# Nanobody variants against a DNA-binding protein

Target, a DNA-binding protein: MVKDNETVIQEFNELVNMSASELEQWLKSEDSTSSGWSKDDGSGETVGHDSGRKIIEILKKNPKKDPEGYEQDDIDHMRKVVAYCKRHLAQEEKAKKDTDSKSYKSLKNWGHDALKA

Starting nanobody, numbered sequentially along its chain: QVQLVESGGGLVQPGGSLRLSCAASGFTLDDYFMTWVRQAPGKGPEWIAVIFAEWTWPRTDSTKGRFTISRDNAKNTLYLQMTSLKPEDTALYYCAKIDRGGEEIEYRGPGTQVTVSS

The predicted pose of the binder on its target:
């Protein structure tokens, strides 16, 4: 779904409810990782972890969340975050609030803590 | 029941091309991260590329630019277009459904053999 930049920014800021500091601490925890897929060089970073790091950068670059303060590359990533979160949340209502579930943990890699929603 | 069935493998000469197909049933491809993985004898699995919605991520440098992941939502089918094939591309190729969170392979198909030989 292609939305204008203003709508993407609004939805990103609603869906990403973790602070840069909270997300940074989460990504350091072992609970945020799983055996799975990574970059081909074996460096180990999953798509979810890569997304979380980009979210941290976005949040730190524009702490006031000024709608005109986002770079286009950042808006492009925000669009992916919105798409991921919406699809995930639409389909796993109960599992996303179970803190031991992969659904809960994976949403946090993308900046969404289901317990804060 | 989730099923993934690959096809399109075979024997091909170096420099050739193949298109692998992965027919999915029991779930909608567009809702999940999907991937192609290859495994050569005596080697660990290599994740070739990942697709989610309209985005793709190449995962293996040696196939980047030569192999393209794509999907046809109407047919619920995943594809791997392979070009400029080399003997080192010889492997069992399988598609995989990644879990809803995008972190682990949840299901894989039995695979299709690709053999590149002069």
């Amino acid at each position: 779904m292609v939305k204008d930049n203003e709508t993407v920014i609004q939805e990103f800021n609603e869906l990403v409810n973790m602070s840069a500091s909270e997300l940074e601490q989460w990504l350091k925890s072992e609970d945020s990782t799983s055996s799975g897929w990574s970059k081909d060089d074996g460096s180990g970073e999953t798509v979810g972890h890569d997304s979380g790091r980009k979210i941290i950068e976005i949040l730190k670059k524009n702490p006031k969340k000024d709608p005109e303060g986002y770079e286009q590359d950042d808006i492009d990533h925000m669009r992916k975050v919105v798409a991921y979160c919406k699809r995930h949340l639409a389909q796993e209502e109960k599992a996303k609030k179970d803190t031991d579930s992969k659904s809960y943990k994976s949403l946090k890699n993308w900046g969404h803590d289901a317990l804060k929603a | 029941q989730v099923q993934l069935v690959e096809s399109g493998g075979g024997l091909v000469q170096p420099g050739g091309s193949l298109r692998l197909s992965c027919a999915a049933s029991g779930f909608t491809l567009d809702d999940y991260f999907m991937t192609w993985v290859r495994q050569a004898p005596g080697k660990g699995p290599e994740w070739i590329a990942v697709i989610f919605a309209e985005w793709t991520w190449p995962r293996t440098d040696s196939t980047k630019g030569r192999f393209t992941i794509s999907r046809d939502n109407a047919k619920n089918t995943l594809y791997l277009q392979m070009t400029s094939l080399k003997p080192e591309d010889t492997a069992l190729y399988y598609c995989a459904k990644i879990d809803r969170g995008g972190e682990e392979i949840e299901y894989r198909g039995p695979g299709t053999q690709v053999t590149v030989s002069s």

All structures and outcomes here are computed predictions rather than measurements, and real binding may differ.

## The CDR2 and CDR3 loops

What happens when the binder takes W55F in CDR2 together with R100E and E103D in CDR3?

The modelled interface improves, and this variant becomes the reference, the design that later mutations build on and are compared with. Phe55 keeps the tryptophan's contacts with target Arg79, Lys80 and Ala83. Binder residue 100 leaves target His88, Gln91 and Glu92 for Lys102 and Ser103, while binder Asp99 gains a salt bridge to that lysine. The shorter Asp103 trades a hydrogen bond to target Ser34 for bonds to the Gly48 and His49 backbone. No single mutation can take the credit.

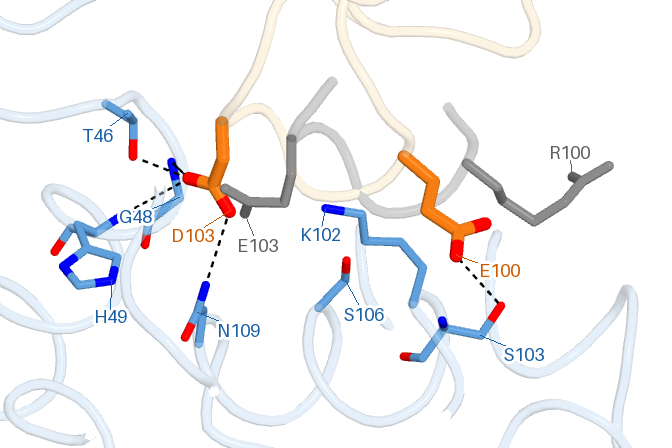
E103D and R100E near target Thr46, Gly48, Lys102 and Ser103, with old side chains gray, new ones orange and target residues blue. Here and below, any dashes link polar atoms that lie close in one sampled model; the discussion ignores those that don't recur across predictions.

Does I105L in CDR3 make a difference?

Predicted binding is essentially unchanged, so the reference stays. Both isomers rest against target Trp37, which seems to accept either shape, although binder Glu104 stops packing against target Ser34.

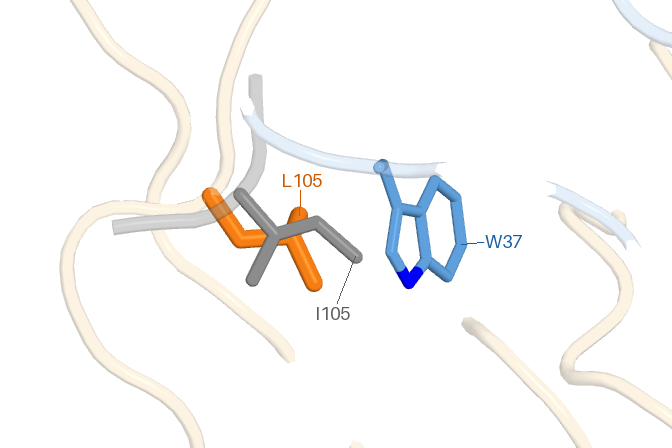
I105L beside target Trp37.

How does the binder fare with G101V in CDR3?

Predicted affinity is much lower, and the mutation is dropped. Glycine's backbone hydrogen bond to target Trp110 gives way to bonds with Tyr84 and Ser106, and the valine meets target His88, Lys102 and Ser103. But the pose shifts, and binder Phe33 loses target Val47 and Trp110. A side chain that branches so close to the backbone may fit only at the expense of packing elsewhere.

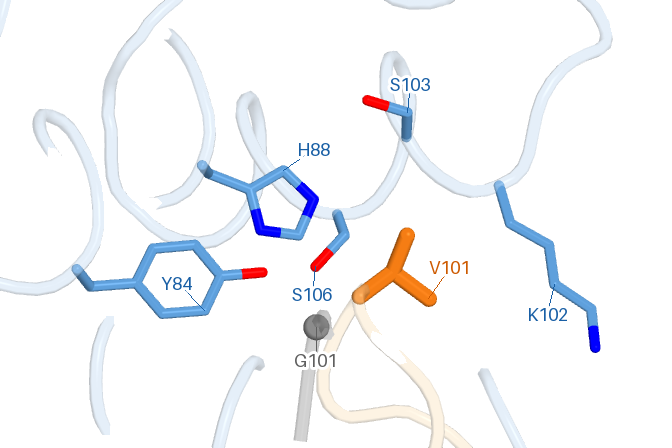
G101V among target Tyr84, His88, Lys102 and Ser106, with the old binder laid onto the new pose.

What comes of combining F33Y in CDR1, W57F in CDR2 and D103G in CDR3?

The modelled interface deteriorates sharply, and the binder can no longer be placed reliably. In the reference, which stays, Phe33 lies against target Val47, Tyr84 and Trp110, Trp57 covers target Val47 and Lys80, and Asp103 hydrogen-bonds around target Thr46. Burying a hydroxyl or removing the carboxylate could be costly, but this round cannot separate the causes.

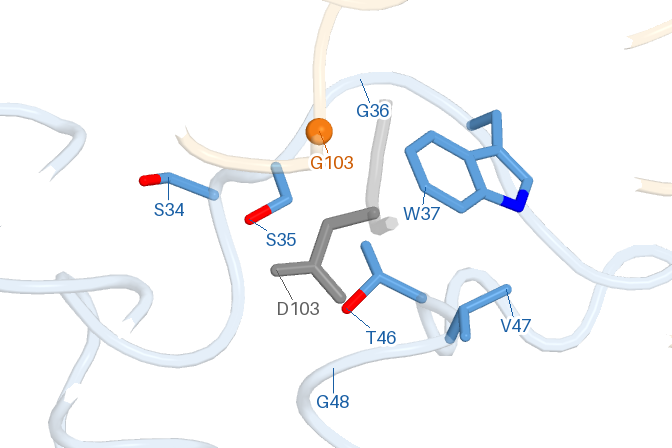
D103G with target Trp37, Thr46, Val47 and Gly48.

What does an aromatic ring do in CDR3, as I105F?

It is expected to reduce affinity and is not kept. Phenylalanine still touches target Trp37, but binder Asp99 stops packing against target Lys102, and binder Asp103 loses its hydrogen bond to target Asn109. Since leucine is tolerated, the ring's extra bulk may be disturbing the loop.

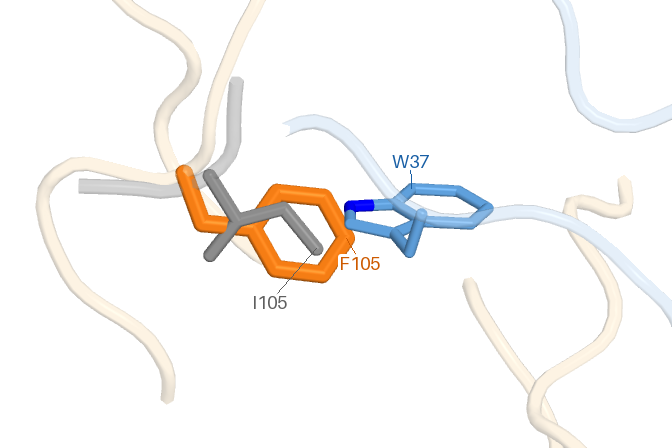
I105F next to target Trp37.

How does the polar mutation F55Q in CDR2 compare with the reference?

Predicted binding is reduced, so Phe55 stays. Glutamine reaches target Arg79 and Lys80 but misses Ala83, and some CDR3 hydrogen bonds vanish even as polar contacts form elsewhere. A flat, nonpolar ring probably covers this target helix better than a flexible amide.

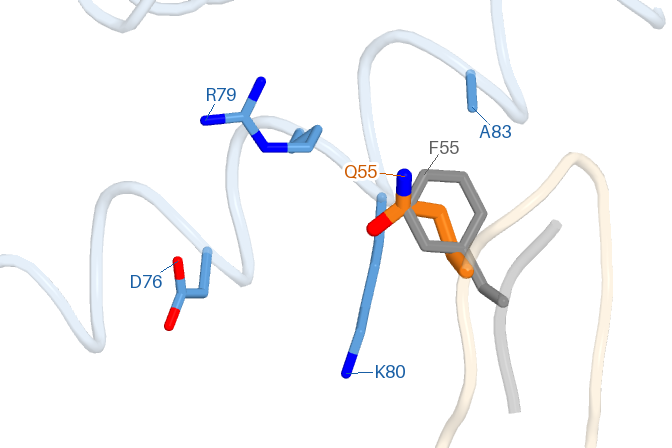
F55Q facing target Arg79, Lys80 and Ala83.

## Across the three CDRs

What is the joint effect of D30E in CDR1, R59Y in CDR2 and E104H in CDR3?

Predicted affinity is lower, and none is carried forward. Glu30 keeps the salt bridge to target Arg87 but not the backbone hydrogen bond. Tyr59 exchanges a bond to the target's Glu45 backbone for packing against Lys39 and Val47, and His104 bonds to the target's Ser35 backbone instead of Ser34. Binder Asp99 also loses its salt bridge to target Lys102. Any of these losses could contribute.

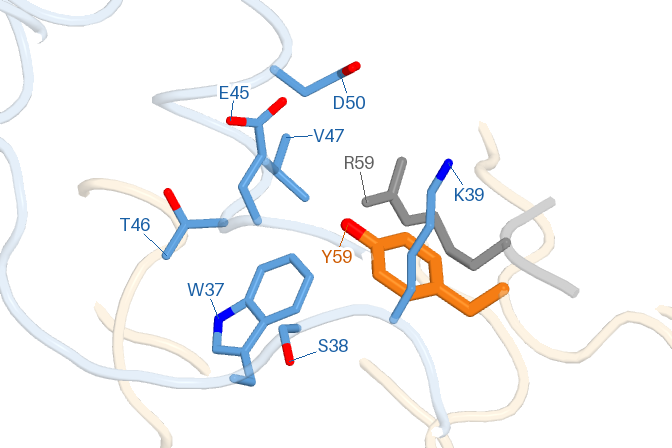
R59Y near target Lys39, Glu45 and Val47.

What follows from enlarging a CDR2 ring with F52W?

Predicted binding is improved, making this the new reference. Tryptophan retains the phenylalanine's contacts with target Tyr84 and Arg87 and extends to Ala83. Broader coverage of the helix apparently outweighs the lost salt bridge between binder Asp30 and target Arg87.

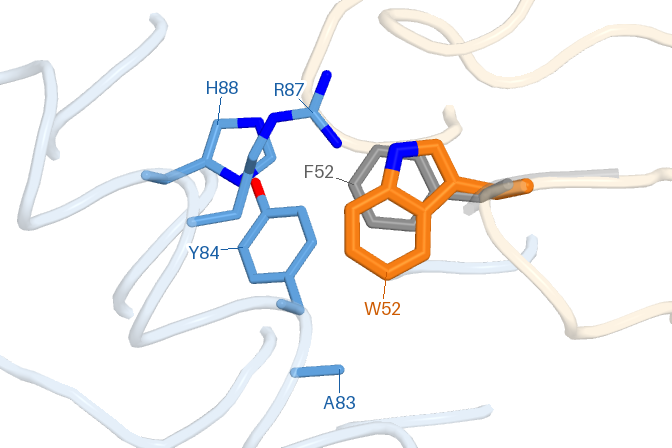
F52W against target Ala83, Tyr84 and Arg87.

How does CDR3 respond to G102L?

The modelled interface deteriorates, and the glycine is retained. Binder Gly102 pairs backbone to backbone with target Val47, whereas leucine gives up that hydrogen bond and lies against target Lys102 and Lys105. Binder Gly101 also loses its bond to target Trp110. Having no side chain at 102 may be what lets the two backbones meet.

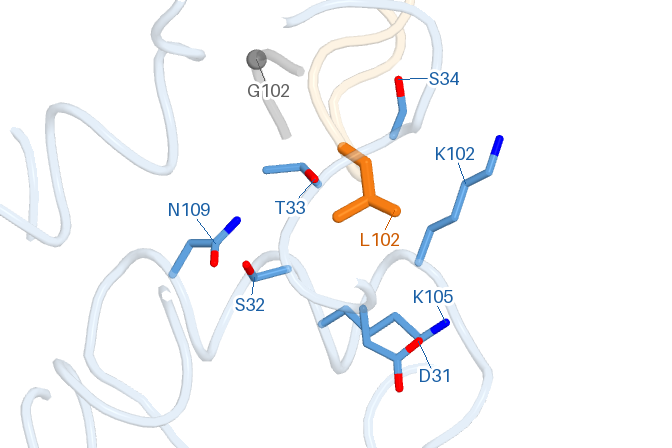
G102L near target Lys102 and Lys105, with the old binder laid onto the new pose.

What if the CDR2 side chain at 55 becomes small and polar, as in F55S?

Predicted affinity is far lower, and the reference stands. Where phenylalanine spans target Arg79, Lys80 and Ala83, serine reaches only Lys80. The loss is larger than with glutamine, consistent with less of the helix being covered.

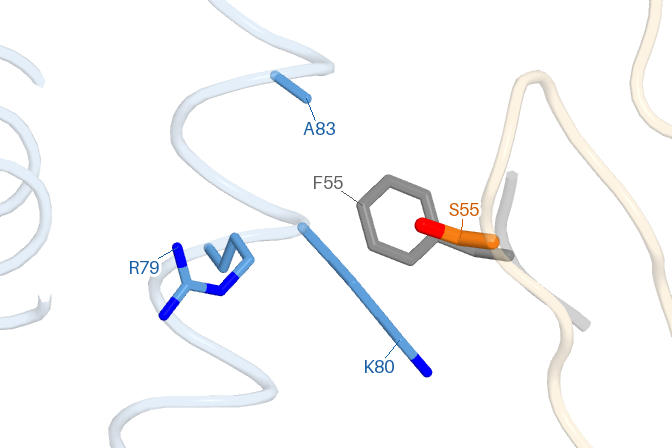
F55S beside target Arg79, Lys80 and Ala83.

Where do D99I, E100R and G102Y, all in CDR3, leave the design?

Predicted binding is greatly reduced, and the set is discarded. Ile99 cannot form the aspartate's salt bridge and only grazes target Lys102. Arg100 leaves target Ser103 for His88, Gln91 and Glu92. Tyr102 finds new neighbors but, like leucine, forfeits the backbone bond to target Val47, while binder Phe33 loses target Val47 and Trp110. Each mutation's share of the damage is unknown.

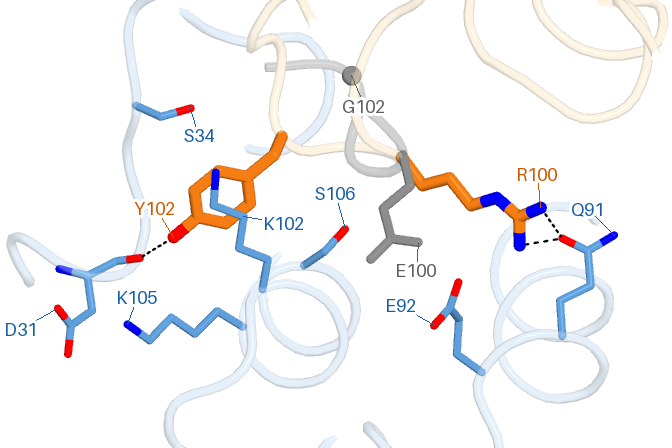
E100R and G102Y with target Gln91, Glu92, Lys102 and Lys105.

What about W52E in CDR2 alongside G102M and I105L in CDR3?

Together they are expected to reduce affinity severely, with no trustworthy binding geometry, so the reference is kept. The variant removes the ring covering target Ala83, Tyr84 and Arg87, as well as the glycine bonded to target Val47. Because I105L, beside target Trp37, was neutral alone, the other two are the likelier causes.

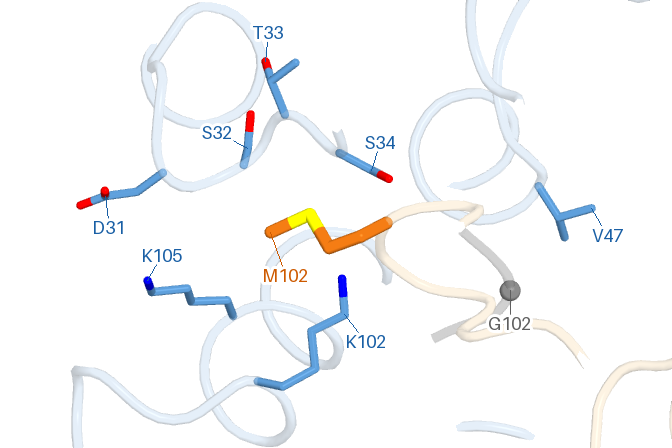
G102M near target Ser34, Val47 and Lys102, with the variant laid onto the earlier design's pose.

What does D103G in CDR3 do by itself?

Predicted affinity is lower, so Asp103 remains. Aspartate hydrogen-bonds to target Thr46 and the Gly48 backbone, while glycine merely brushes target Gly36, Trp37 and Thr46. A new backbone bond from binder Gly102 to target Gly48 seems too little to replace the side chain's hold on this loop.

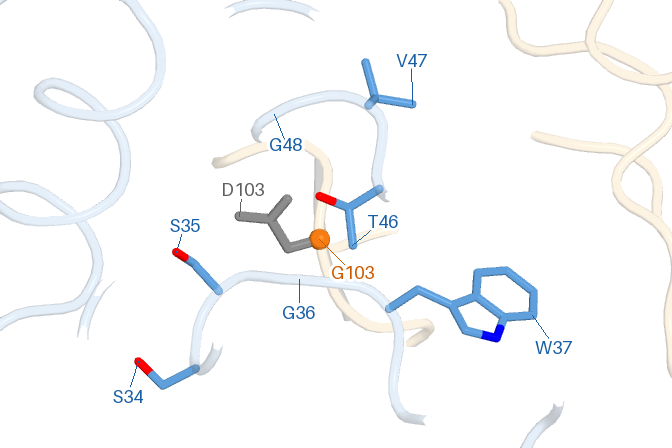
D103G beside target Gly36, Trp37, Thr46 and Gly48.

How does a round with D30Y in CDR1 plus W57V and R59N in CDR2 turn out?

The modelled interface deteriorates badly, leaving no dependable placement, and the variant is set aside. Binder Asp30 had only a glancing contact with target Arg87, but Trp57 lay against target Val47 and Lys80, and Arg59 bonded to the target's Glu45 backbone. Shortening both CDR2 side chains is a plausible cause, though neither mutation is tested alone.

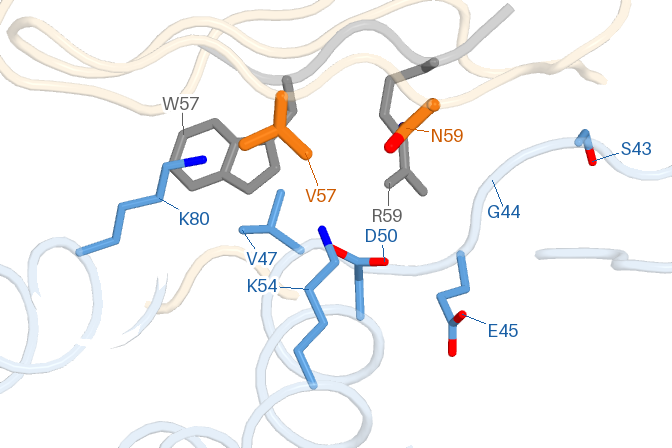
R59N and W57V with target Glu45, Val47 and Lys80.

## CDR2 aromatics and the middle of CDR3

What results from F55L, which keeps this CDR2 position hydrophobic?

Predicted binding is strongly reduced, and Phe55 stays. Like serine, leucine holds target Lys80 but loses Arg79 and Ala83. Hydrophobicity alone appears insufficient, as only the aromatic residues tried here span this whole stretch of helix.

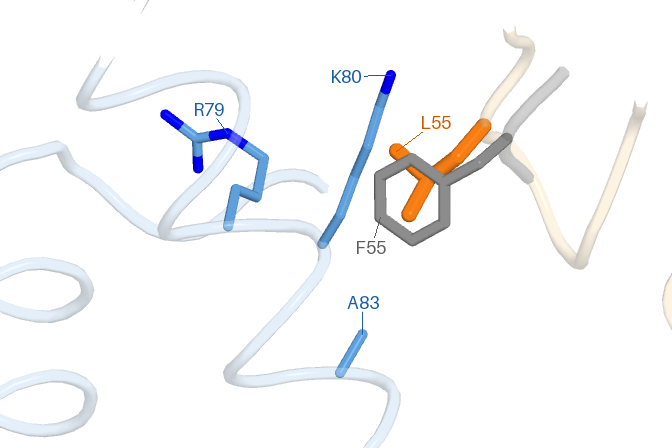
F55L alongside target Arg79, Lys80 and Ala83.

Does removing a CDR3 charge with E100M matter?

Predicted affinity is about the same, and the reference keeps Glu100. Methionine gives up hydrogen bonds to target Tyr84 and Ser103 and settles against His88, while binder Val50, Ile98 and Asp103 gain contact with target Trp37. The gains and losses may cancel.

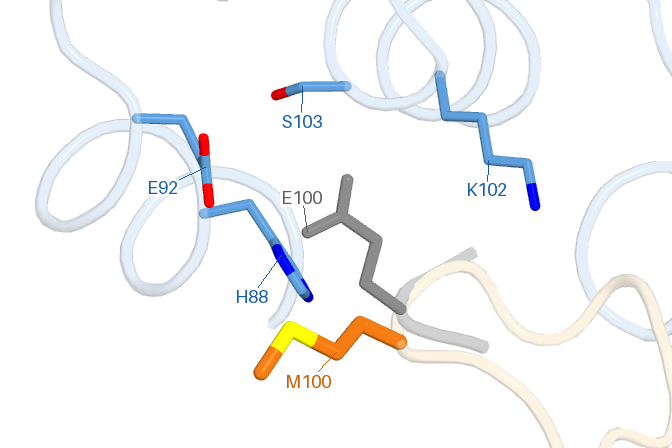
E100M among target His88, Glu92, Lys102 and Ser103.

What is the effect of turning a CDR3 acid into its amide with E104Q?

The modelled interface is neither clearly better nor worse, so Glu104 remains. The side chain moves from target Ser34 to Gly36, and the same extra contacts with target Trp37 appear. The charge at this position seems to contribute little.

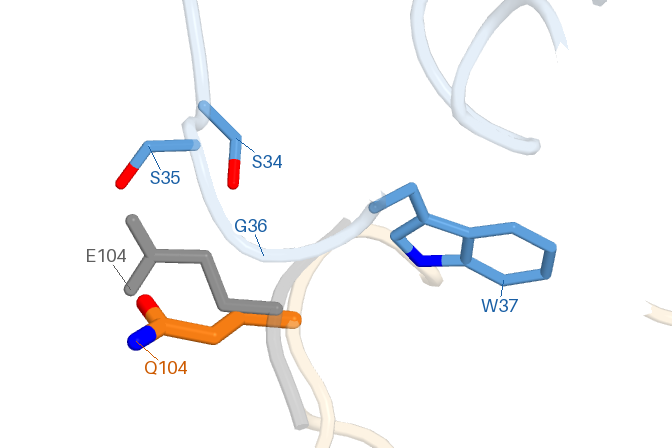
E104Q near target Ser34, Gly36 and Trp37.

How does W57F in CDR2 behave on its own?

It leaves predicted binding effectively unchanged and is not adopted. Phenylalanine preserves the contacts with target Val47 and Lys80 and adds Trp110. Either ring seems adequate, which suggests that W57F alone does not explain the earlier result with F33Y and D103G.

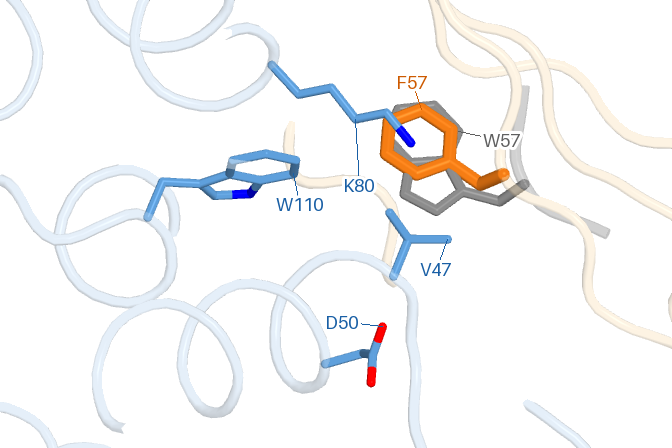
W57F with target Val47, Lys80 and Trp110.

What happens when CDR3 takes G101Y?

The mutation is expected to enhance affinity, and it joins the reference. In place of glycine's backbone bond to target Trp110, tyrosine makes one to Tyr84, nestles among target His88, Glu92, Lys102, Ser103 and Ser106, and hydrogen-bonds to Glu92. Valine touched much of this patch but never reached Glu92, so a long ring with a polar tip may suit it better. The gain comes even though binder Asp103 loses target Thr46 and binder Glu100 loses its bond to target Tyr84.

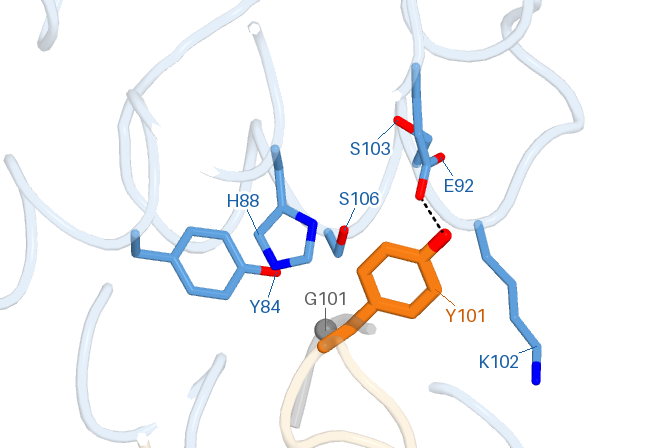
G101Y among target Tyr84, His88, Glu92, Lys102 and Ser106.

## The interface as a whole

The best design carries F52W, W55F, R100E, G101Y and E103D. Its interface is modelled with confidence, and its predicted binding is greatly improved over the start.

Final nanobody: QVQLVESGGGLVQPGGSLRLSCAASGFTLDDYFMTWVRQAPGKGPEWIAVIWAEFTWPRTDSTKGRFTISRDNAKNTLYLQMTSLKPEDTALYYCAKIDEYGDEIEYRGPGTQVTVSS

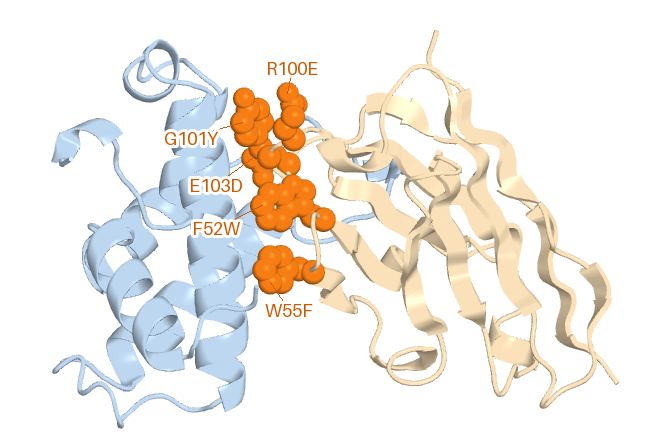
The whole final complex, with the target pale blue, the binder pale orange and side chains that differ from the start as orange spheres.

The predictions favor an aromatic CDR2 against the target helix running through Arg79 and Arg87: tryptophan at binder position 52, phenylalanine at 55 and either ring at 57. Beside them, binder Phe33 covers target Val47 and Tyr84, while binder Trp47 and Ile98 meet target Trp37.

In CDR3, they favor tyrosine at 101 to reach target Glu92, glycine at 102 for backbone pairing with target Val47, and aspartate over glycine at 103. Binder Asp99 complements the charge of target Lys102, though it is never mutated alone. Binder positions 100 and 104 tolerated methionine and glutamine, respectively, before Tyr101 was added, and 105 accepts isoleucine or leucine.

For predicted affinity, the binder changes to avoid are a non-aromatic residue at 55, valine at 101, a bulky side chain at 102 and phenylalanine at 105.